Side-chain preferences of a minibinder against a clostridial sigma-70 region 4 protein

The surface covered by the binder is a stretch of helices on which aliphatic and aromatic side chains lie among charged and polar ones. It belongs to an RNA polymerase sigma-70 region 4 domain-containing protein from Clostridia, and the 63-residue minibinder meets it with two helices. All structures described here, and every gain or loss of stability, are computational estimates rather than measurements.

Target sequence: MLAKEVLRNSMDLNRRIKEQSVIYQDWKAMAMEIDEDEIHEIVEAAWDDLIASIRLKRKLEELIMANHNADQREILRLRYLYAATWDAIADELNDSVAWVKEQYQKALKKLSAETTESCKGCDCCAEEM

Starting binder sequence: SRRERIERLFAQLERIYRPKLAETAEAIAAADPGSPLGRALRRRYKALQDGLIRALVATLANV

Predicted structure:
Amino acid sequence: MLAKEVLRNSMDLNRRIKEQSVIYQDWKAMAMEIDEDEIHEIVEAAWDDLIASIRLKRKLEELIMANHNADQREILRLRYLYAATWDAIADELNDSVAWVKEQYQKALKKLSAETTESCKGCDCCAEEM
Amino acid sequence: SRRERIERLFAQLERIYRPKLAETAEAIAAADPGSPLGRALRRRYKALQDGLIRALVATLANV
């Protein structure tokens, strides 16, 4: 999976994982009380969704940690893990929106320079199951 | 099984974090979003959320 695809698929990822965890736990509890095939299928789908999202977060964190600039790493985390607005990011970092957007574009350029070979070796492609 | 151990740990993490996240979300809704308190509560919510997710990631990786 290309770095841009990882980023695109990771929008608001922390909230998504939190919600998927709740959904999974609630359906798992239901399946312990009601032993119906349809409920077990829902539990399996919820488990699969949760695990896939956790694995995606691992890949996102790997991409972010490859960036040696602490401000750019934090901008990527706030933007993708939390879907923060540019104003919210600028407030968090105590800097201007213009500066934040500039740093973000620099971070994206670094990811665009990475080759497909780097992405071919990542675990996201190996963990379809 | 490995999956059953992961499931039990996920359930324990949810029981710890769910009430803390809910309490913080209620406090955020009651606070002035532009105030220092409102900003601190949003930081706390993000920290709790990040802590839960890091623990889920660690559980999946280590169990």

In the starting model, the binder's first helix gathers Arg3, Ile6, Glu7 and Phe10 around target Trp47, while its Glu14 and Arg18 face the more polar stretch from target Ser21 to Asp26. The second helix runs from target Tyr82 and Asn14, past Lys57, to Ile51 and Ile54. Each variant is made from, and compared with, the working design, meaning the best-ranked sequence up to that point.

The mutation R3S is predicted to destabilize the complex. Binder Arg3 forms a salt bridge with target Glu44 and lies against Trp47. Serine is uncharged and probably too short for either role, although the variant cannot be placed reliably on the target. The starting sequence remains the working design.

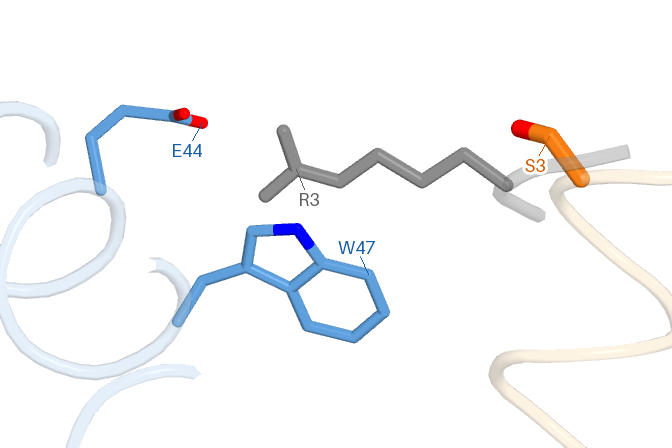
R3S laid onto the earlier pose, with the old side chain in gray, the new one in orange, and target Glu44 and Trp47 in blue. Each close-up shows one of several predicted models, with close polar atoms joined by dashes; the description keeps to bonds found in a majority of the models.

Together, R18M, R39E and I53F are predicted to destabilize the complex. Methionine cannot keep the salt bridge from binder Arg18 to target Asp26, and phenylalanine may crowd the site that Ile53 fills against target Asn14, Ile17 and Lys57. Binder Arg39 has no persistent contact to lose. The model yields no dependable arrangement, and the loss cannot be assigned to any one mutation.

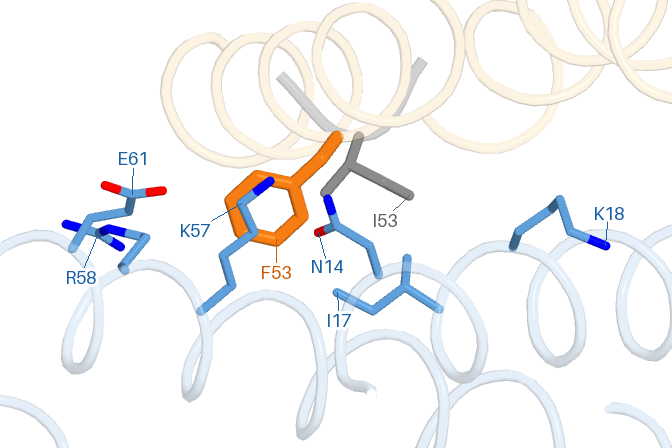
I53F superimposed on the earlier pose, among target residues including Asn14, Ile17 and Lys57.

For L56E, the prediction is a destabilized complex. Leu56, on the binder's second helix, only grazes target Ile17, Ser21 and Ile54. How the variant would sit is uncertain, but a carboxylate in these largely nonpolar surroundings may give up water without finding a partner. Leucine stays.

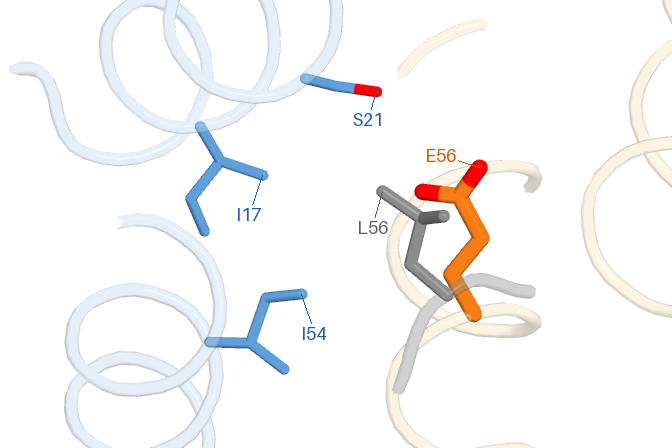
L56E beside target Ile17, Ser21 and Ile54.

A variant combining I6R, E14P and R18V is predicted to destabilize the complex and is set aside. In the working design, binder Ile6 rests on target Trp47, binder Glu14 hydrogen-bonds to target Ser21, and binder Arg18 pairs with target Asp26. The mutations put all of these at risk, and proline, which lacks a backbone amide hydrogen, may also distort the first helix. No trustworthy pose emerges, and the effects cannot be separated.

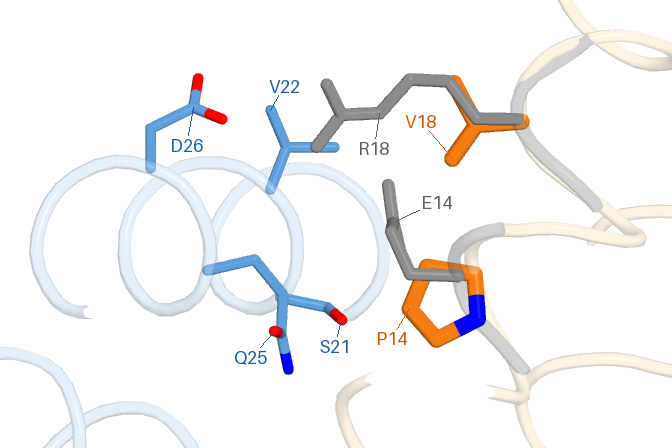
R18V and E14P overlaid on the earlier pose, with target Ser21, Val22, Gln25 and Asp26.

E14L is predicted to stabilize the complex and enters the working design. Binder Glu14 hydrogen-bonds to target Ser21 and touches Val22 and Gln25; leucine gives up that bond and rests against Ser21 and Gln25. Elsewhere, binder Asp50 gains a hydrogen bond to target Tyr82 and binder Ile53 reaches target Lys18, while binder Phe10 loses target Ile51. A plausible reading is that the original hydrogen bond does not repay the cost of partly burying a charge.

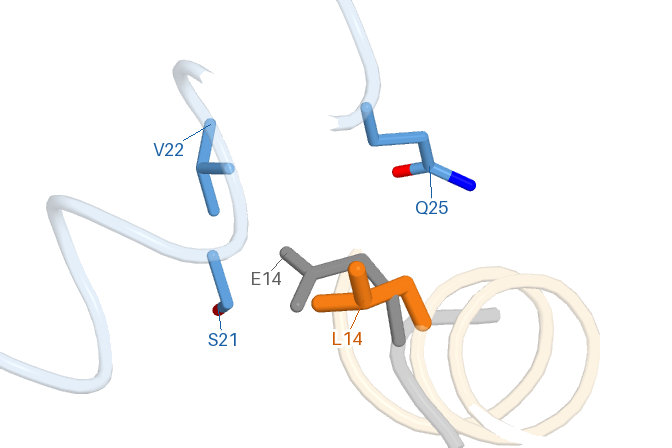
E14L with target Ser21, Val22 and Gln25.

Introducing R18P is predicted to destabilize the complex severely. Binder Arg18 now lies along target Val22, hydrogen-bonds to Gln25 and pairs with Asp26. Proline offers neither polar interaction and probably bends the helix, though the variant's position is too uncertain to confirm this.

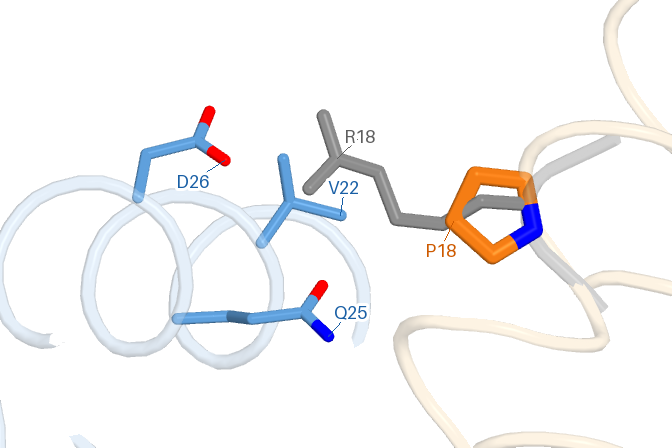
R18P placed on the earlier pose, facing target Val22, Gln25 and Asp26.

The set R15P, D50L and I53V is predicted to destabilize the complex greatly, and no reliable binding mode is found. Binder Arg15 has no lasting target contact, but proline there could disrupt the first helix. Leucine cannot make the hydrogen bond from binder Asp50 to target Tyr82, and valine shortens the side chain facing target Asn14, Ile17, Lys18 and Lys57. This variant alone cannot show which change matters, and the working design is unchanged.

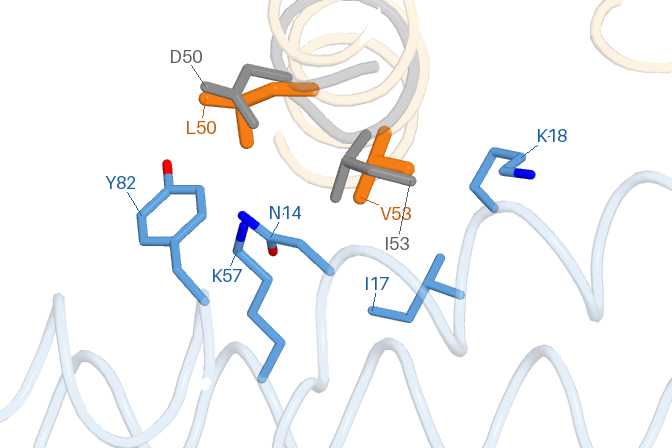
I53V and D50L laid over the earlier pose, with target Asn14, Ile17, Lys18, Lys57 and Tyr82.

The mutation L60E is predicted to stabilize the complex strongly and is carried forward. Near the end of the binder's second helix, Leu60 touches target Ile51 and Ile54. Glutamate keeps the Ile54 contact and adds salt bridges to target Arg55 and Arg58, so it appears well suited to a place where a hydrophobic patch meets a basic rim. Binder Ala61 also settles against target Arg58, while binder Arg2 comes near target Arg55, a like-charge approach that is apparently outweighed.

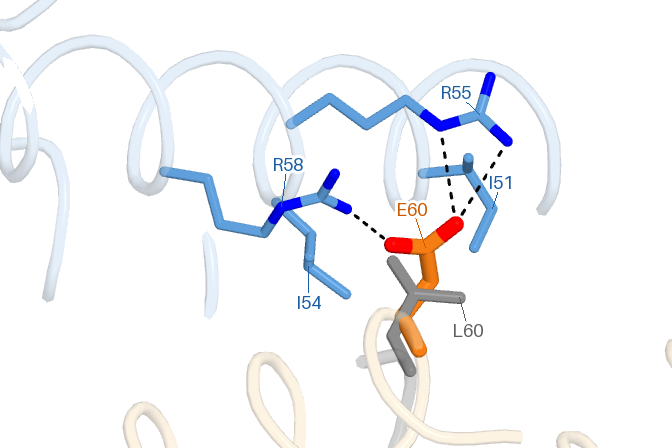
L60E among target Ile51, Ile54, Arg55 and Arg58.

At the neighboring position, A61L is predicted to destabilize the complex markedly, so alanine is kept. Both side chains touch target Arg58, and the differences lie farther away. Binder Arg18 loses its hydrogen bond to target Gln25, binder Tyr45 loses its bond to target Lys18, and binder Gln49 moves from target Lys18 to Asn14. The extra bulk may shift the whole binder, but the local contact does not explain so large a loss.

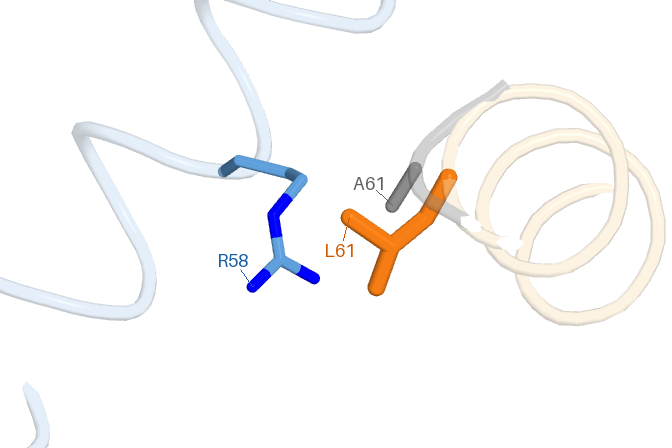
A61L next to target Arg58.

With R18T, a large destabilization is predicted. Threonine makes no sustained contact with the target, whereas binder Arg18 engages target Val22, Gln25 and Asp26. Binder Gln49 again trades target Lys18 for Asn14. The likeliest cause is the loss of both reach and positive charge at position 18.

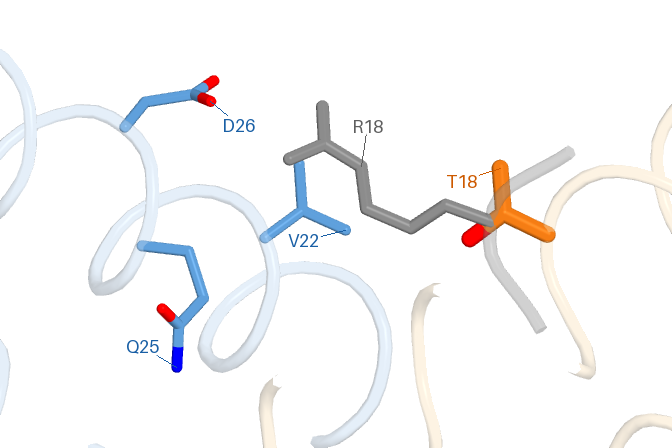
R18T opposite target Val22, Gln25 and Asp26.

On its own, I53V is predicted to stabilize the complex, and it joins the working design. Valine touches the same target residues as isoleucine: Asn14, Ile17, Lys18 and Lys57. Around it, binder Gln49 gains contact with target Asn14 and Arg15, and binder Leu52 with target Lys18, suggesting that the smaller side chain lets the second helix sit closer. The earlier loss with R15P, D50L and I53V therefore probably arises from one or both of the other mutations, although the background has since changed.

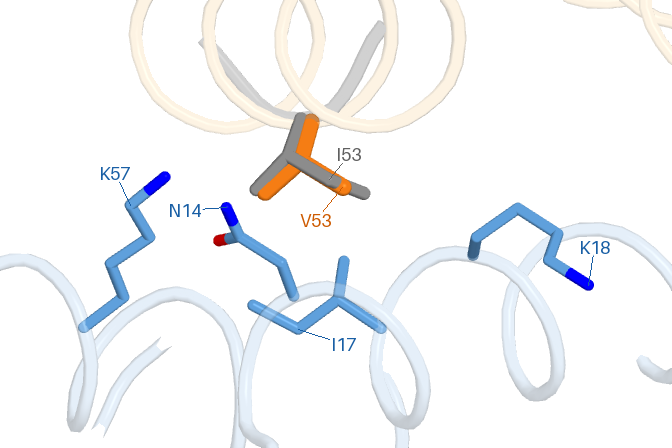
I53V with target Asn14, Ile17, Lys18 and Lys57.

The reversion E60L is predicted to destabilize the complex. Leucine recovers the contact with target Ile51 but forfeits the salt bridges to Arg55 and Arg58. Binder Ala61 also leaves target Arg58, and binder Val53 leaves target Lys18. Separating binder Arg2 from target Arg55 does not compensate, which supports the view that charge pairing is worth more here than added hydrophobic contact.

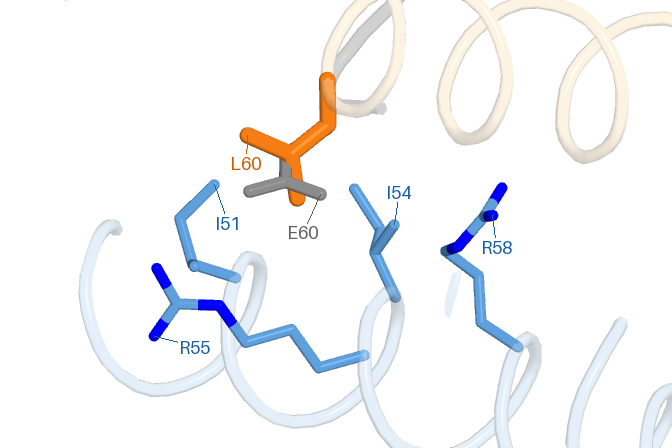
E60L among target Ile51, Ile54, Arg55 and Arg58.

R18L is predicted to destabilize the complex. Leucine preserves the contact with target Val22 but cannot bond to Gln25 or Asp26. The binder also loses the salt bridge from Glu7 to target Lys28, and the contacts of its Leu21 and Tyr45 with target Lys18. Binder Asp50 gains a salt bridge to target Lys57, yet like charges converge, with Asp50 near target Glu61 and binder Arg54 near target Arg77. Nonpolar contact seems to replace only part of what arginine supplies.

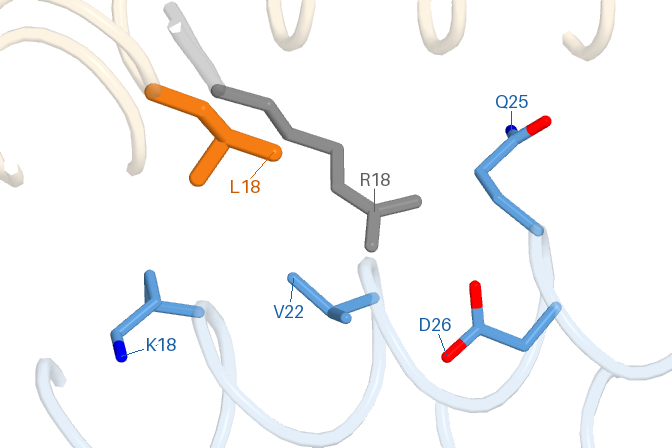
R18L with target Lys18, Val22, Gln25 and Asp26.

An aromatic replacement, R18F, is likewise predicted to destabilize the complex. The ring touches only target Val22. Binder Asp50 again pairs with target Lys57 and binder Arg54 nears target Arg77, while binder Val53 loses target Lys18. Keeping the Val22 contact may explain why leucine and phenylalanine cost less than threonine does in its earlier background, but neither answers the charge of target Asp26. Arginine is retained.

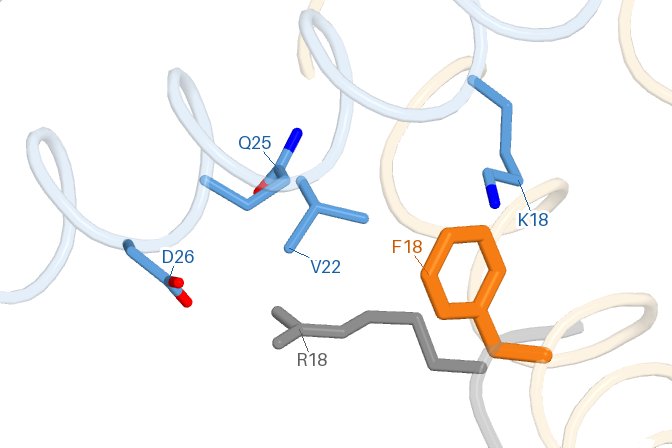
R18F with target Lys18, Val22, Gln25 and Asp26.

The mutation L56V is predicted to destabilize the complex sharply, leaving no well-defined pose. The marginal contacts of binder Leu56 with target Ile17, Ser21 and Ile54 do not account for this. Since glutamate is also disfavored, leucine may fill space that supports the binder's own fold or its seating. Valine's lower helix propensity could add to the cost.

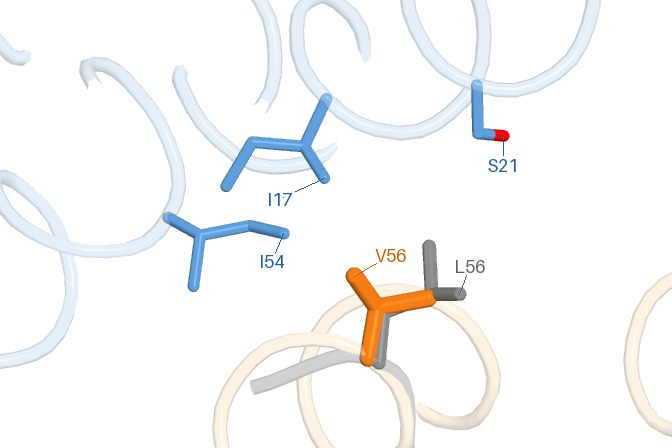
L56V superimposed on the earlier pose, near target Ile17, Ser21 and Ile54.

For R3Q, the computed result is a pronounced destabilization. Glutamine still lies against target Trp47, but the salt bridge to Glu44 disappears, with no other change in contacts. Taken with R3S, this points to the positive charge as the main contribution of binder Arg3, which stays in the working design.

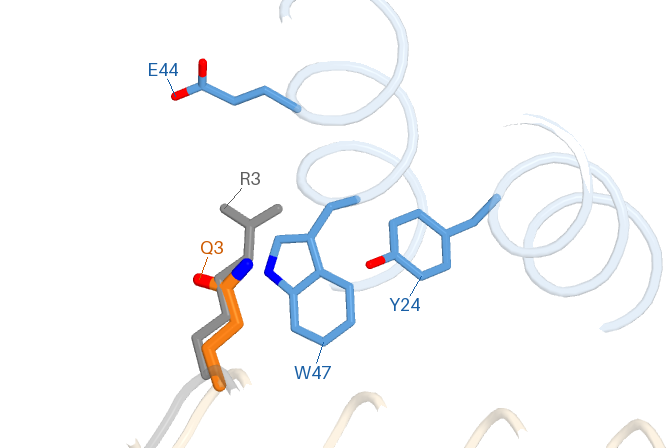
R3Q beside target Tyr24, Glu44 and Trp47.

In combination, K46R, Q49I and R54D are predicted to stabilize the complex, and all are kept. Binder Lys46 has no stable target contact in the working design, whereas arginine lies against target Leu78 and Tyr82, makes a backbone hydrogen bond with Tyr82 and pairs with Glu92. Binder Ile49 keeps glutamine's contacts with target Asn14 and Lys18 and exchanges Arg15 for Tyr82. Binder Arg54 only brushes the like-charged target Lys57, with which aspartate forms a salt bridge.

Binder Asp50 also gains a backbone hydrogen bond with target Tyr82, while binder Arg18 loses its bond to target Gln25 and binder Val53 withdraws from target Lys18 and Lys57. Better charge matching and fuller coverage of the tyrosine are both plausible causes, but no single mutation can be credited.

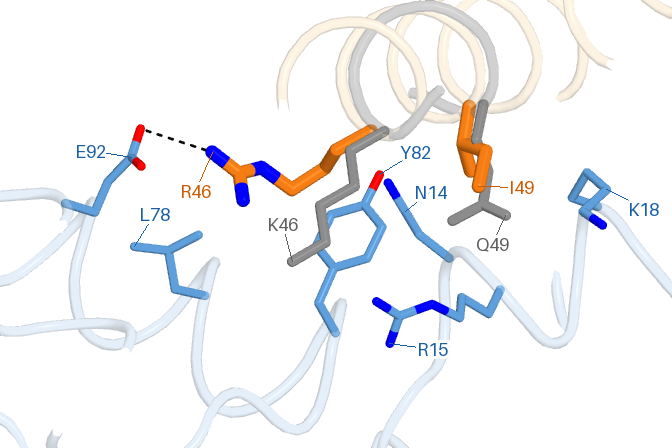
Q49I and K46R with target Asn14, Arg15, Lys18, Leu78, Tyr82 and Glu92.

This variant is the best of the series. It carries E14L, K46R, Q49I, I53V, R54D and L60E, its interface is modelled with confidence, and its complex is predicted to be far more stable than that of the starting design.

Final binder sequence: SRRERIERLFAQLLRIYRPKLAETAEAIAAADPGSPLGRALRRRYRALIDGLVDALVATEANV

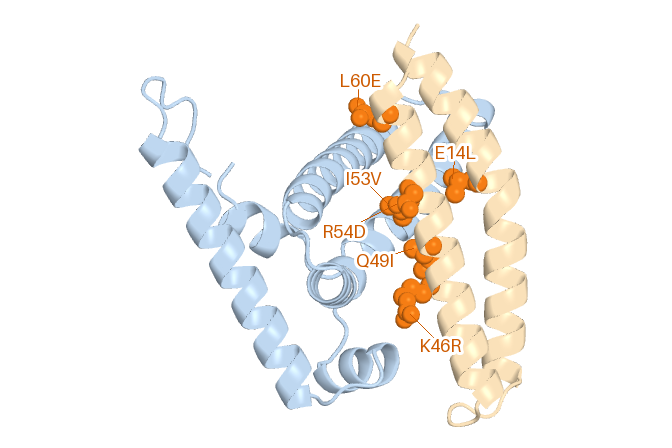
The whole final complex, with the target in pale blue, the binder in pale orange and side chains that differ from the start as orange spheres.

Against this target, the predictions favor a nonpolar center bordered by matched charges. Binder Ile6, Phe10 and Val57 cover the patch formed by target Trp47, Leu50 and Ile54, although none is varied alone. Leucine is preferred to glutamate at binder position 14, and valine to isoleucine at 53. At the border, the best-supported choices are arginine at 3 for target Glu44, arginine at 18 for target Val22 and Asp26, and glutamate at 60 for target Arg55 and Arg58. Binder Arg46, Ile49 and Asp54 are favored as a group, facing target Glu92, Tyr82 and Lys57.

The predictions argue against neutral replacements at binder positions 3, 18 and 60, against leucine's bulk at 61, and against proline within the first helix, though only position 18 isolates that change. They also favor keeping binder Leu56, whose slight contact with the target understates how poorly it tolerates the replacements tried.